The surface that the binder covered on its target, a DsrE family protein from Pseudomonadota, was made up of one face of a helix, the C-terminal strand and the nearby N-terminus. The binder was a 90-residue minibinder. All structures and binding outcomes here were computed, and none was checked by experiment.

Target sequence: MQLGIVVVDDRCAPHAIGLLKAAQARDWTSRCFLTDRGVFLLKDPEFRGLLDEGKTHFSICELSIERYADDGVSVHELEDKIVVGGQYQNAELVHNSDQVLVF

Starting binder: GVHNVEHPQPTEAERKNPKALARYVRNVFDLAELAKDWGIKMRVRFELEGVPVDVDASNIPEKKKEFLKLVKEKAKDGEPADLRVSITHN

A model of the two together, with the target as the first chain:
């Protein structure tokens, strides 16, 4: 199974991170797209661990990075671990996933 | 939060193949079981040929058995099944 996760709210980070870990434990493939306030997960140490492991395909909304740049959101030194994109990445996630959850 | 997300529906090929349709249904139940294990409140509404089945964390085993039986009874090879799926979660 391929699980798609879209994160739009950083307050749901524990749920999104937990599901990604649980899917990996089941040998499901996964994709995760960060947008809106979900881009703050880049600052979450547990989420950074998932980026470093490289088992999930990660992408992030460029417009949301720009919106929250003054709040410390940046892909600096993460460009090889996360794909910067936009609504095309969200649509690709939905198209290629067996099921999708939004947080 | 609840979002208006376009969840993947069965493809036309899956709708015409009872085994593929059952696999699609099992994938949705697998997702519901994952959500339950992680304390995520999820509700699934299936509607197959006008027959609704509602799933939440309290009834997954019973509804899985019930709905897979319904798929076996109503799905016919080469005839696209009218299956609609709605998923909501916290």

At the start, the binder's N-terminal loop lay along target residues Asp98 to Val102, while its second helix reached from target Met1 and Leu101 across to Ala22, Arg26 and Trp28. Each replacement was made in the best binder so far, called the parent, and judged against it.

## Trial 1: Asn90→Leu

The binder's C-terminal residue, Asn90, only grazed target His15 and Phe103. Its replacement by leucine was evaluated for its effect on binding, and the prediction was unfavorable. The variant could not be placed reliably on the target, leaving no contacts to explain the result.

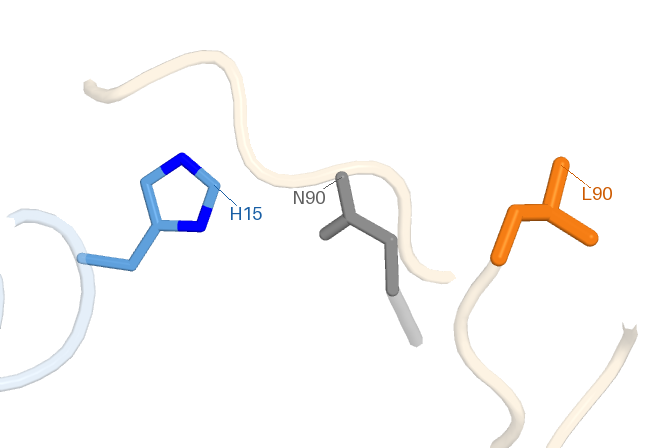
Asn90→Leu, laid onto the parent's pose near target His15, with the old side chain in gray, the new one in orange and the target in blue. Each close-up shows one of several predicted models, with close polar atoms joined by dashes; the text goes by what most predictions agree on, which may be fewer bonds.

## Trial 2: Val28→Tyr

Val28, in the binder's second helix, rested against target Gln99. With tyrosine there, predicted binding went down. No dependable pose emerged, though one possibility is that the ring needed more room than the site offered.

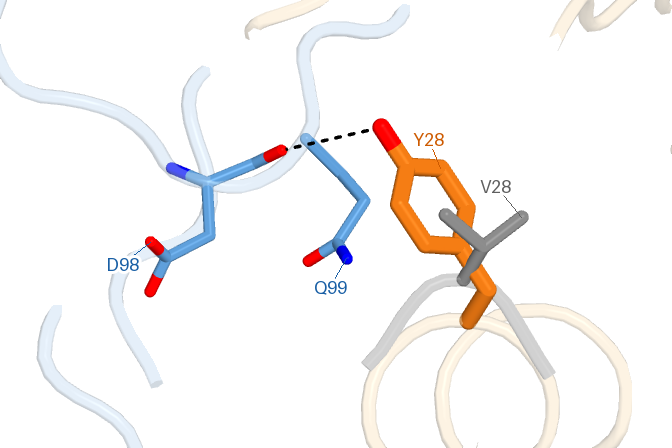
Val28→Tyr beside target Asp98 and Gln99.

## Trial 3: Leu31→Asp

A turn further along, binder Leu31 touched target Met1, Gln99 and Leu101. The change to aspartate decreased predicted affinity, and the binding geometry became uncertain. Burying a carboxylate among largely nonpolar neighbors would probably strip away its water with little in return.

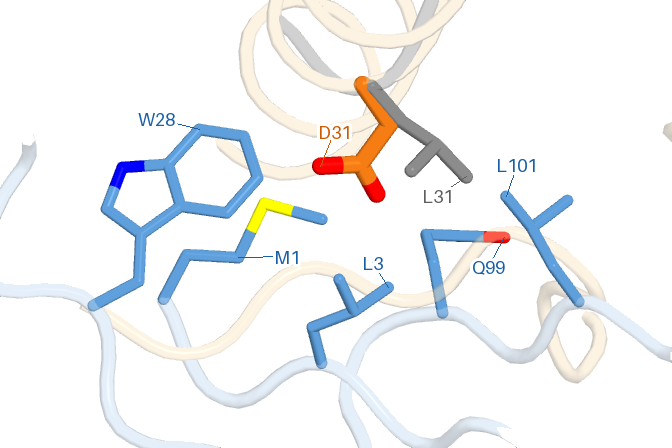
Leu31→Asp, laid onto the parent's pose among target Met1, Leu3, Trp28, Gln99 and Leu101.

## Trial 4: Pro8→Arg

Pro8, in the binder's N-terminal loop, lay against target Asp98, Gln99 and Val100. Arginine was evaluated in its place, and the predicted effect on binding was strongly favorable, so this variant became the parent.

The new side chain hydrogen-bonded to the backbone of target Asp98, while its own backbone bonded to target Gln99 and to the backbone of Val100. Nearby, binder Glu6 gained a backbone pairing with target Val102, and binder Val5 reached target Phe103, although binder Leu31, Leu34 and Met42 lost some packing. Proline has no amide hydrogen and restricts the chain, so replacing it probably let the loop pair with the target strand.

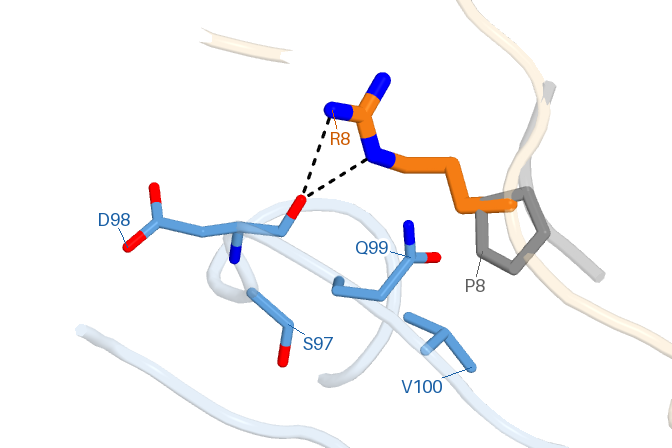
Pro8→Arg beside target Ser97 to Val100, with the earlier binder laid onto the new pose.

## Trial 5: Arg8→Trp

Binder Arg8, with its hydrogen bonds to target Asp98, Gln99 and Val100, was next replaced by tryptophan. Predicted binding fell sharply, and no trustworthy pose was found. An amide hydrogen alone was apparently not enough, and the rigid indole may not have fitted where a flexible, charged chain did.

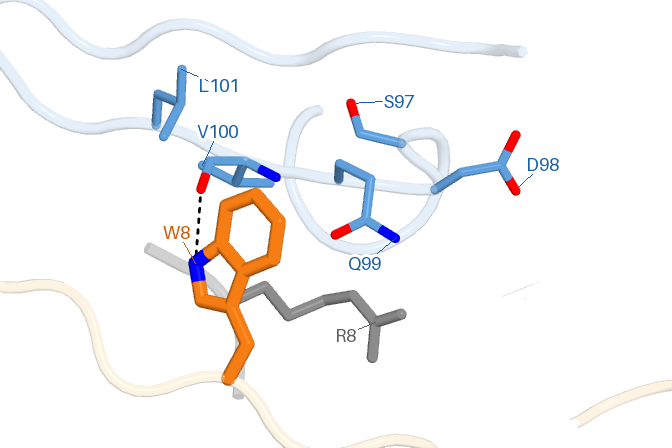
Arg8→Trp alongside target Ser97 to Leu101.

## Trial 6: Asp30→Ile

Asp30, in the binder's second helix, leaned on target Trp28. The change to isoleucine greatly decreased predicted affinity. Yet Ile30 kept that contact and added target Met1, and binder Leu31 and Leu34 gained packing too. The contacts did not explain the loss, a reminder that more touching need not mean a better interface.

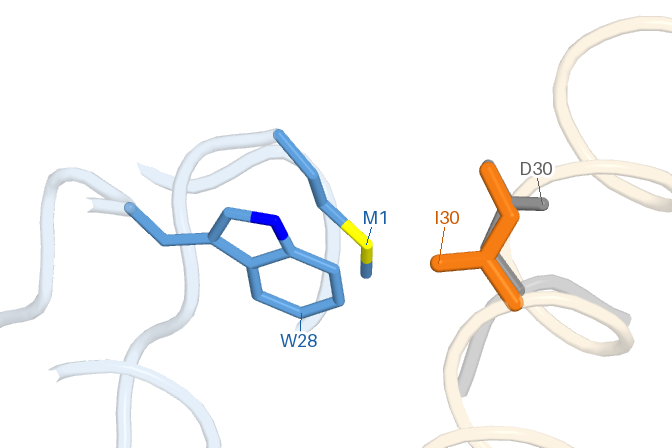
Asp30→Ile near target Met1 and Trp28.

## Trial 7: His89→Val

His89, in the binder's third strand, hydrogen-bonded to target His15 and lay against both it and Phe103. When valine was evaluated, the computed call was favorable, and the replacement was carried forward. Val89 kept only the packing against target His15. Valine's branched side chain suits a strand, which may have been worth more than the lost hydrogen bond.

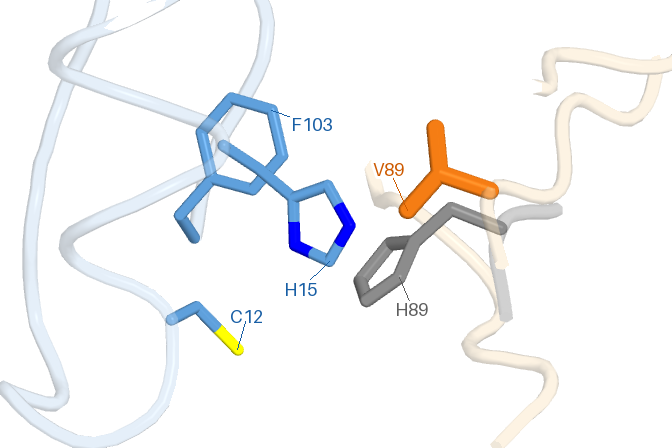
His89→Val with target Cys12, His15 and Phe103.

## Trial 8: Leu31→Phe

In this parent, binder Leu31 contacted target Leu101. With phenylalanine, predicted binding went down steeply. The ring reached target Leu3 and Leu19 as well as Leu101, while binder Ile40 lost touch with target Gly18. Taken with the aspartate result, this suggested that the site needed both nonpolar character and something close to leucine's size and shape.

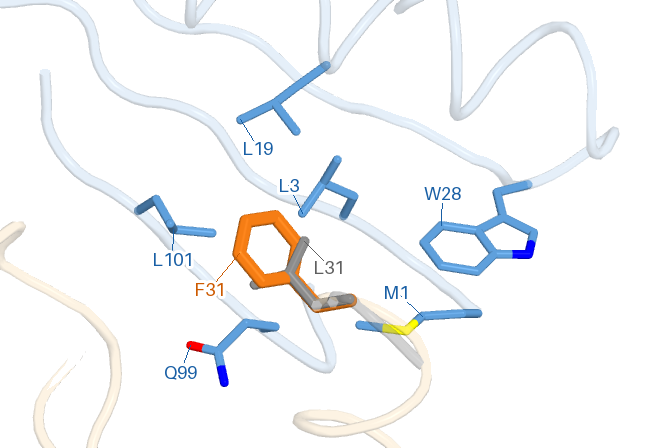
Leu31→Phe among target Met1, Leu3, Leu19, Trp28, Gln99 and Leu101.

## Trial 9: His3→Trp

Near the binder's N-terminus, His3 touched target Cys12. The change to tryptophan did not appreciably alter predicted affinity, so the parent was retained. Trp3 met the same cysteine, and its larger ring apparently found nothing more to hold.

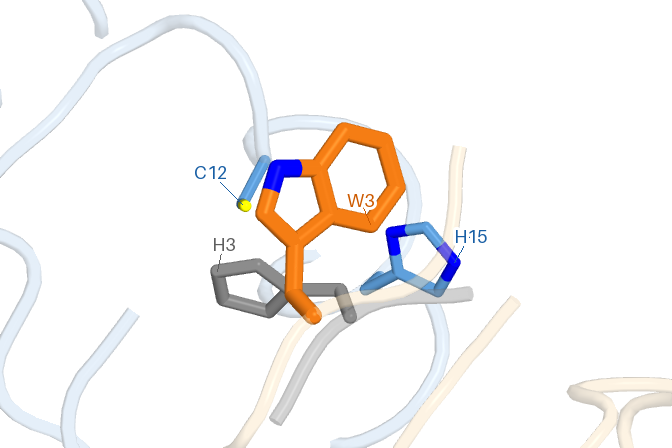
His3→Trp near target Cys12 and His15.

## Trial 10: Val89→Gln

Binder Val89 sat against target His15. Glutamine was evaluated there, and the prediction was strongly unfavorable. Gln89 hydrogen-bonded to target His15 and touched Phe103, much as the original histidine had. Both polar residues thus ranked below valine, suggesting that a compact, nonpolar strand residue mattered more than those contacts.

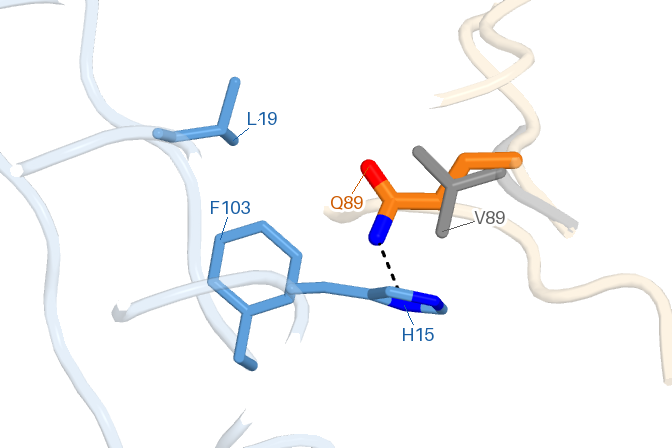
Val89→Gln with target His15, Leu19 and Phe103.

## Trial 11: Glu6→Trp

Binder Glu6 lay against target Val102 and paired with it backbone to backbone. With tryptophan, predicted binding stayed about level, and the parent stood. Trp6 preserved the pairing and also touched target Val100, so the main chain probably did most of the work here.

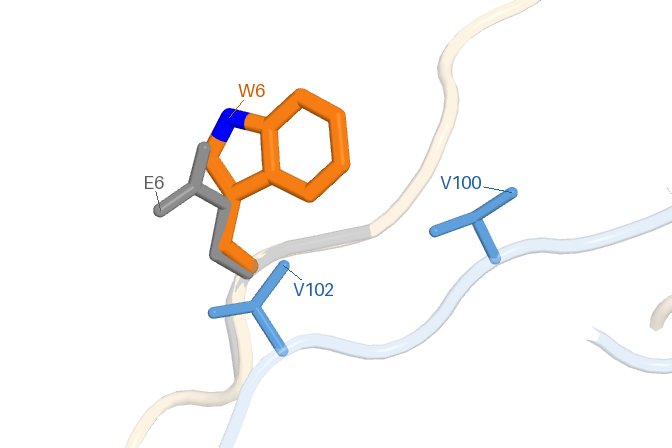
Glu6→Trp beside target Val100 and Val102.

## Trial 12: Ile40→Gln

Ile40, in the loop after the binder's second helix, covered target Gly18 and Leu19. The change to glutamine left predicted affinity much the same and was not kept. Gln40 instead touched and hydrogen-bonded to target His15, which lost its bond to the backbone of binder Asn90. The gains and losses may have canceled.

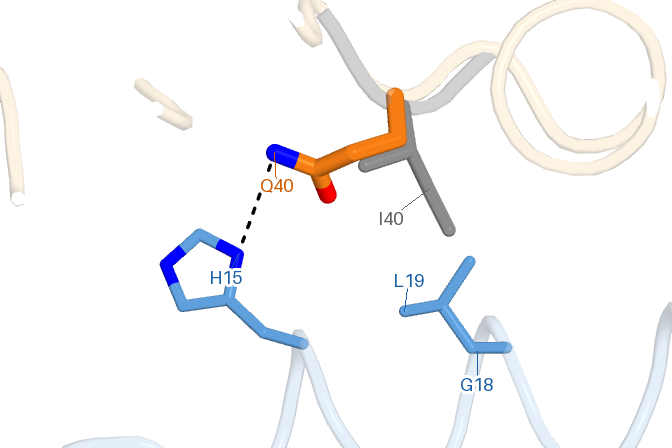
Ile40→Gln near target His15, Gly18 and Leu19.

## Trial 13: Asn27→Arg

Asn27, in the binder's second helix, contacted target Met1. Arginine was evaluated, and its predicted effect on binding was unfavorable. It added a contact with target Asp98, and binder Leu31 gained packing, but binder Arg8 lost its backbone hydrogen bond to target Gln99. Another arginine near target Asp98 may have disturbed the loop's pairing.

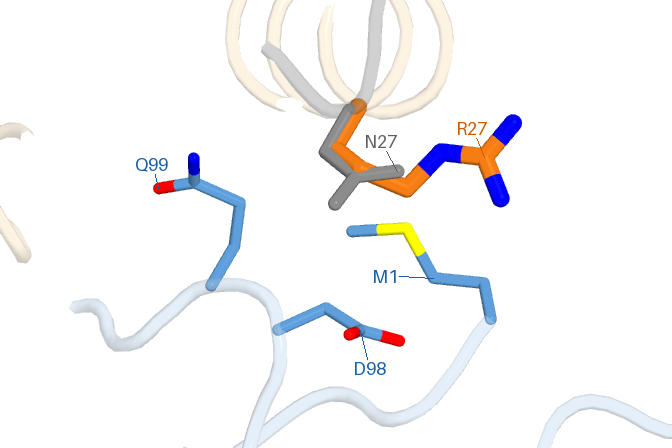
Asn27→Arg with target Met1, Asp98 and Gln99.

## Trial 14: Trp38→Ala

Trp38, toward the end of the same binder helix, lay over target Lys21 and Ala22. With alanine, predicted binding went up, and this variant became the parent. Ala38 only brushed the target, but binder Leu34 now reached target Leu19, and binder Ile40 reached target His15. Removing the bulky ring plausibly let its neighbors settle against the target helix.

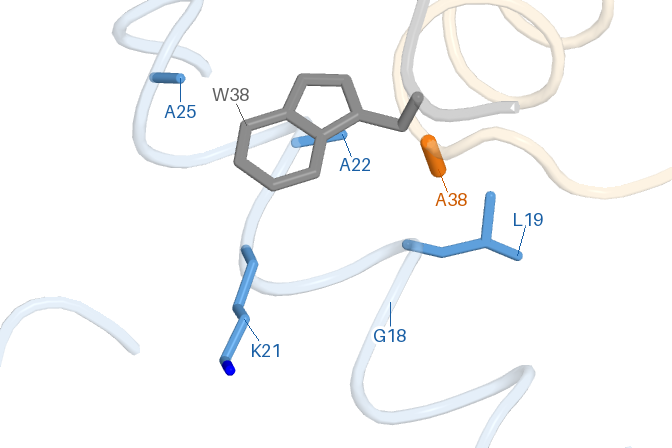
Trp38→Ala facing target Gly18, Leu19, Lys21, Ala22 and Ala25.

## Trial 15: Glu6→Asn

Binder Glu6 still touched target Val102 and paired with its backbone. The change to asparagine made little difference to predicted affinity, and glutamate stayed. Asn6 made the same contacts, which, like the tryptophan result, pointed to a backbone role for this position.

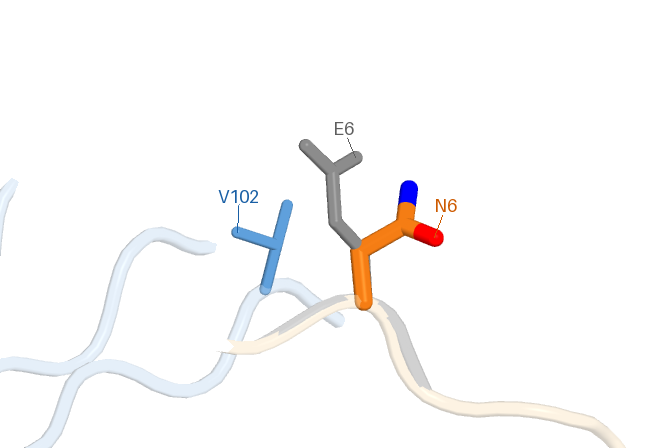
Glu6→Asn beside target Val102.

## Trial 16: Leu34→Ala

Binder Leu34 nestled among target Leu19, Ala22, Ala23 and Trp28. Alanine was evaluated, and the computed call was neutral, leaving the parent in place. Ala34 touched target Arg26 and Trp28, while binder Leu31 took up the contact with target Leu19. That repacking may have compensated for the smaller side chain.

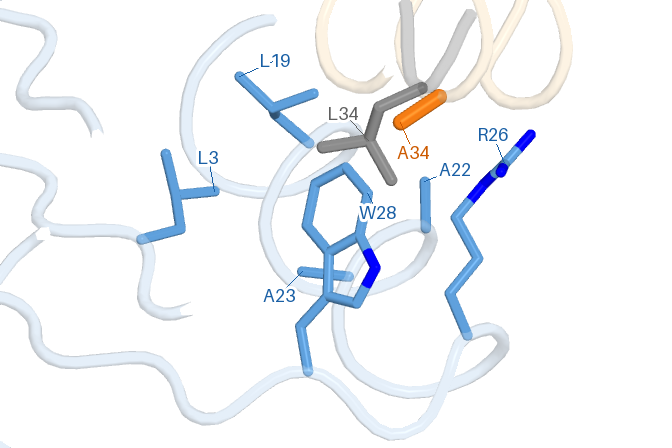
Leu34→Ala among target Leu3, Leu19, Ala22, Ala23, Arg26 and Trp28.

## Trial 17: Arg8→Lys

Binder Arg8 hydrogen-bonded to target Asp98, Gln99 and Val100 and also rested on that valine. With lysine, predicted binding essentially stayed put, so arginine remained. Lys8 kept the backbone pairing with target Val100, and its side chain bonded to the backbone of target Val94 and Ser97. Either long, positive side chain seemed able to find carbonyl oxygens here.

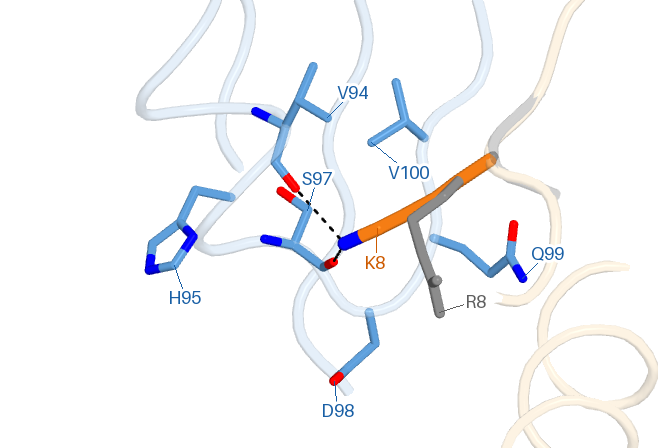
Arg8→Lys near target Val94, His95 and Ser97 to Val100.

## Trial 18: His7→Val/Asp37→Glu

Binder His7 only skimmed target Gln99, Val100 and Leu101, while binder Asp37 formed a salt bridge with target Arg26. Together, the changes to valine and glutamate increased predicted affinity, and both were kept. Val7 settled against target Gln99 and Leu101, Glu37 maintained the salt bridge, and binder Leu31 regained target Gln99. Closer packing along the strand or glutamate's longer reach could have helped, but neither replacement was tested alone.

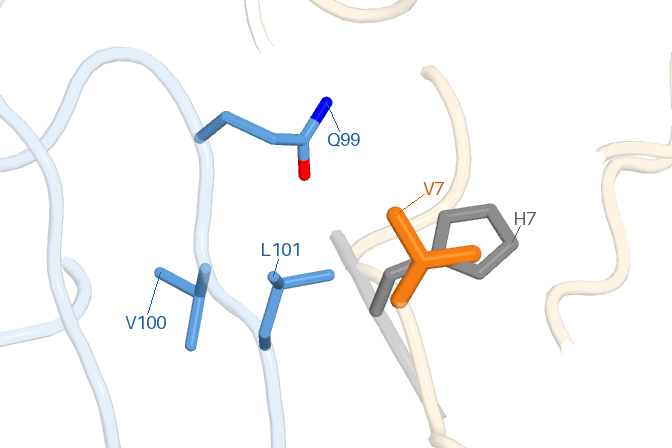
His7→Val beside target Gln99, Val100 and Leu101.

## The resulting design

The best design of the series carried His7→Val/Pro8→Arg/Asp37→Glu/Trp38→Ala/His89→Val. It ranked far above the start, with a confidently predicted interface.

Final binder: GVHNVEVRQPTEAERKNPKALARYVRNVFDLAELAKEAGIKMRVRFELEGVPVDVDASNIPEKKKEFLKLVKEKAKDGEPADLRVSITVN

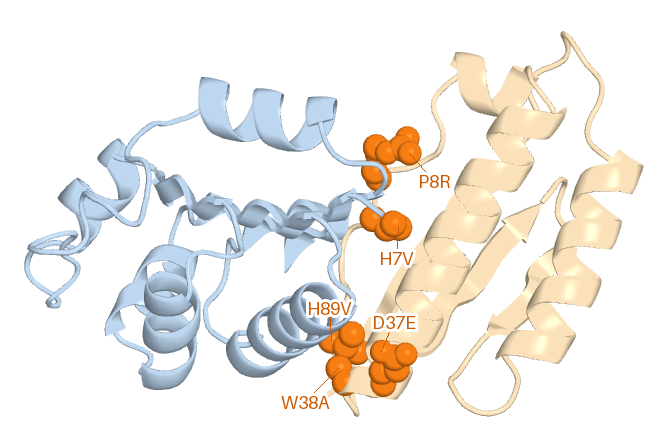
The whole final complex, with the target in pale blue, the binder in pale orange and the side chains that differ from the start as orange spheres.

The predictions favored a binder whose N-terminal loop paired with the target's C-terminal strand, through backbone hydrogen bonds from binder positions 6 and 8 to target Val102 and Val100. Position 8 did best with a long, positive side chain, arginine or lysine, whereas position 6 accepted quite different residues. Between them, valine packed against the strand, although its benefit could not be separated from that of glutamate at position 37, opposite target Arg26.

Elsewhere in the binder, the predictions favored modest nonpolar side chains: leucine at 31 against the patch around target Leu101, alanine at 38 facing the target helix, and valine at 89 beside target His15. Binder positions 3, 34 and 40 tolerated the replacements tried. The choices to avoid, by these predictions, were proline or tryptophan at 8, aspartate at 31, the bulky rings tried at 28, 31 and 38, and histidine or glutamine at 89, along with arginine at 27, isoleucine at 30 and leucine at 90. Throughout, backbone pairing and side-chain fit appeared to matter more than added contact alone.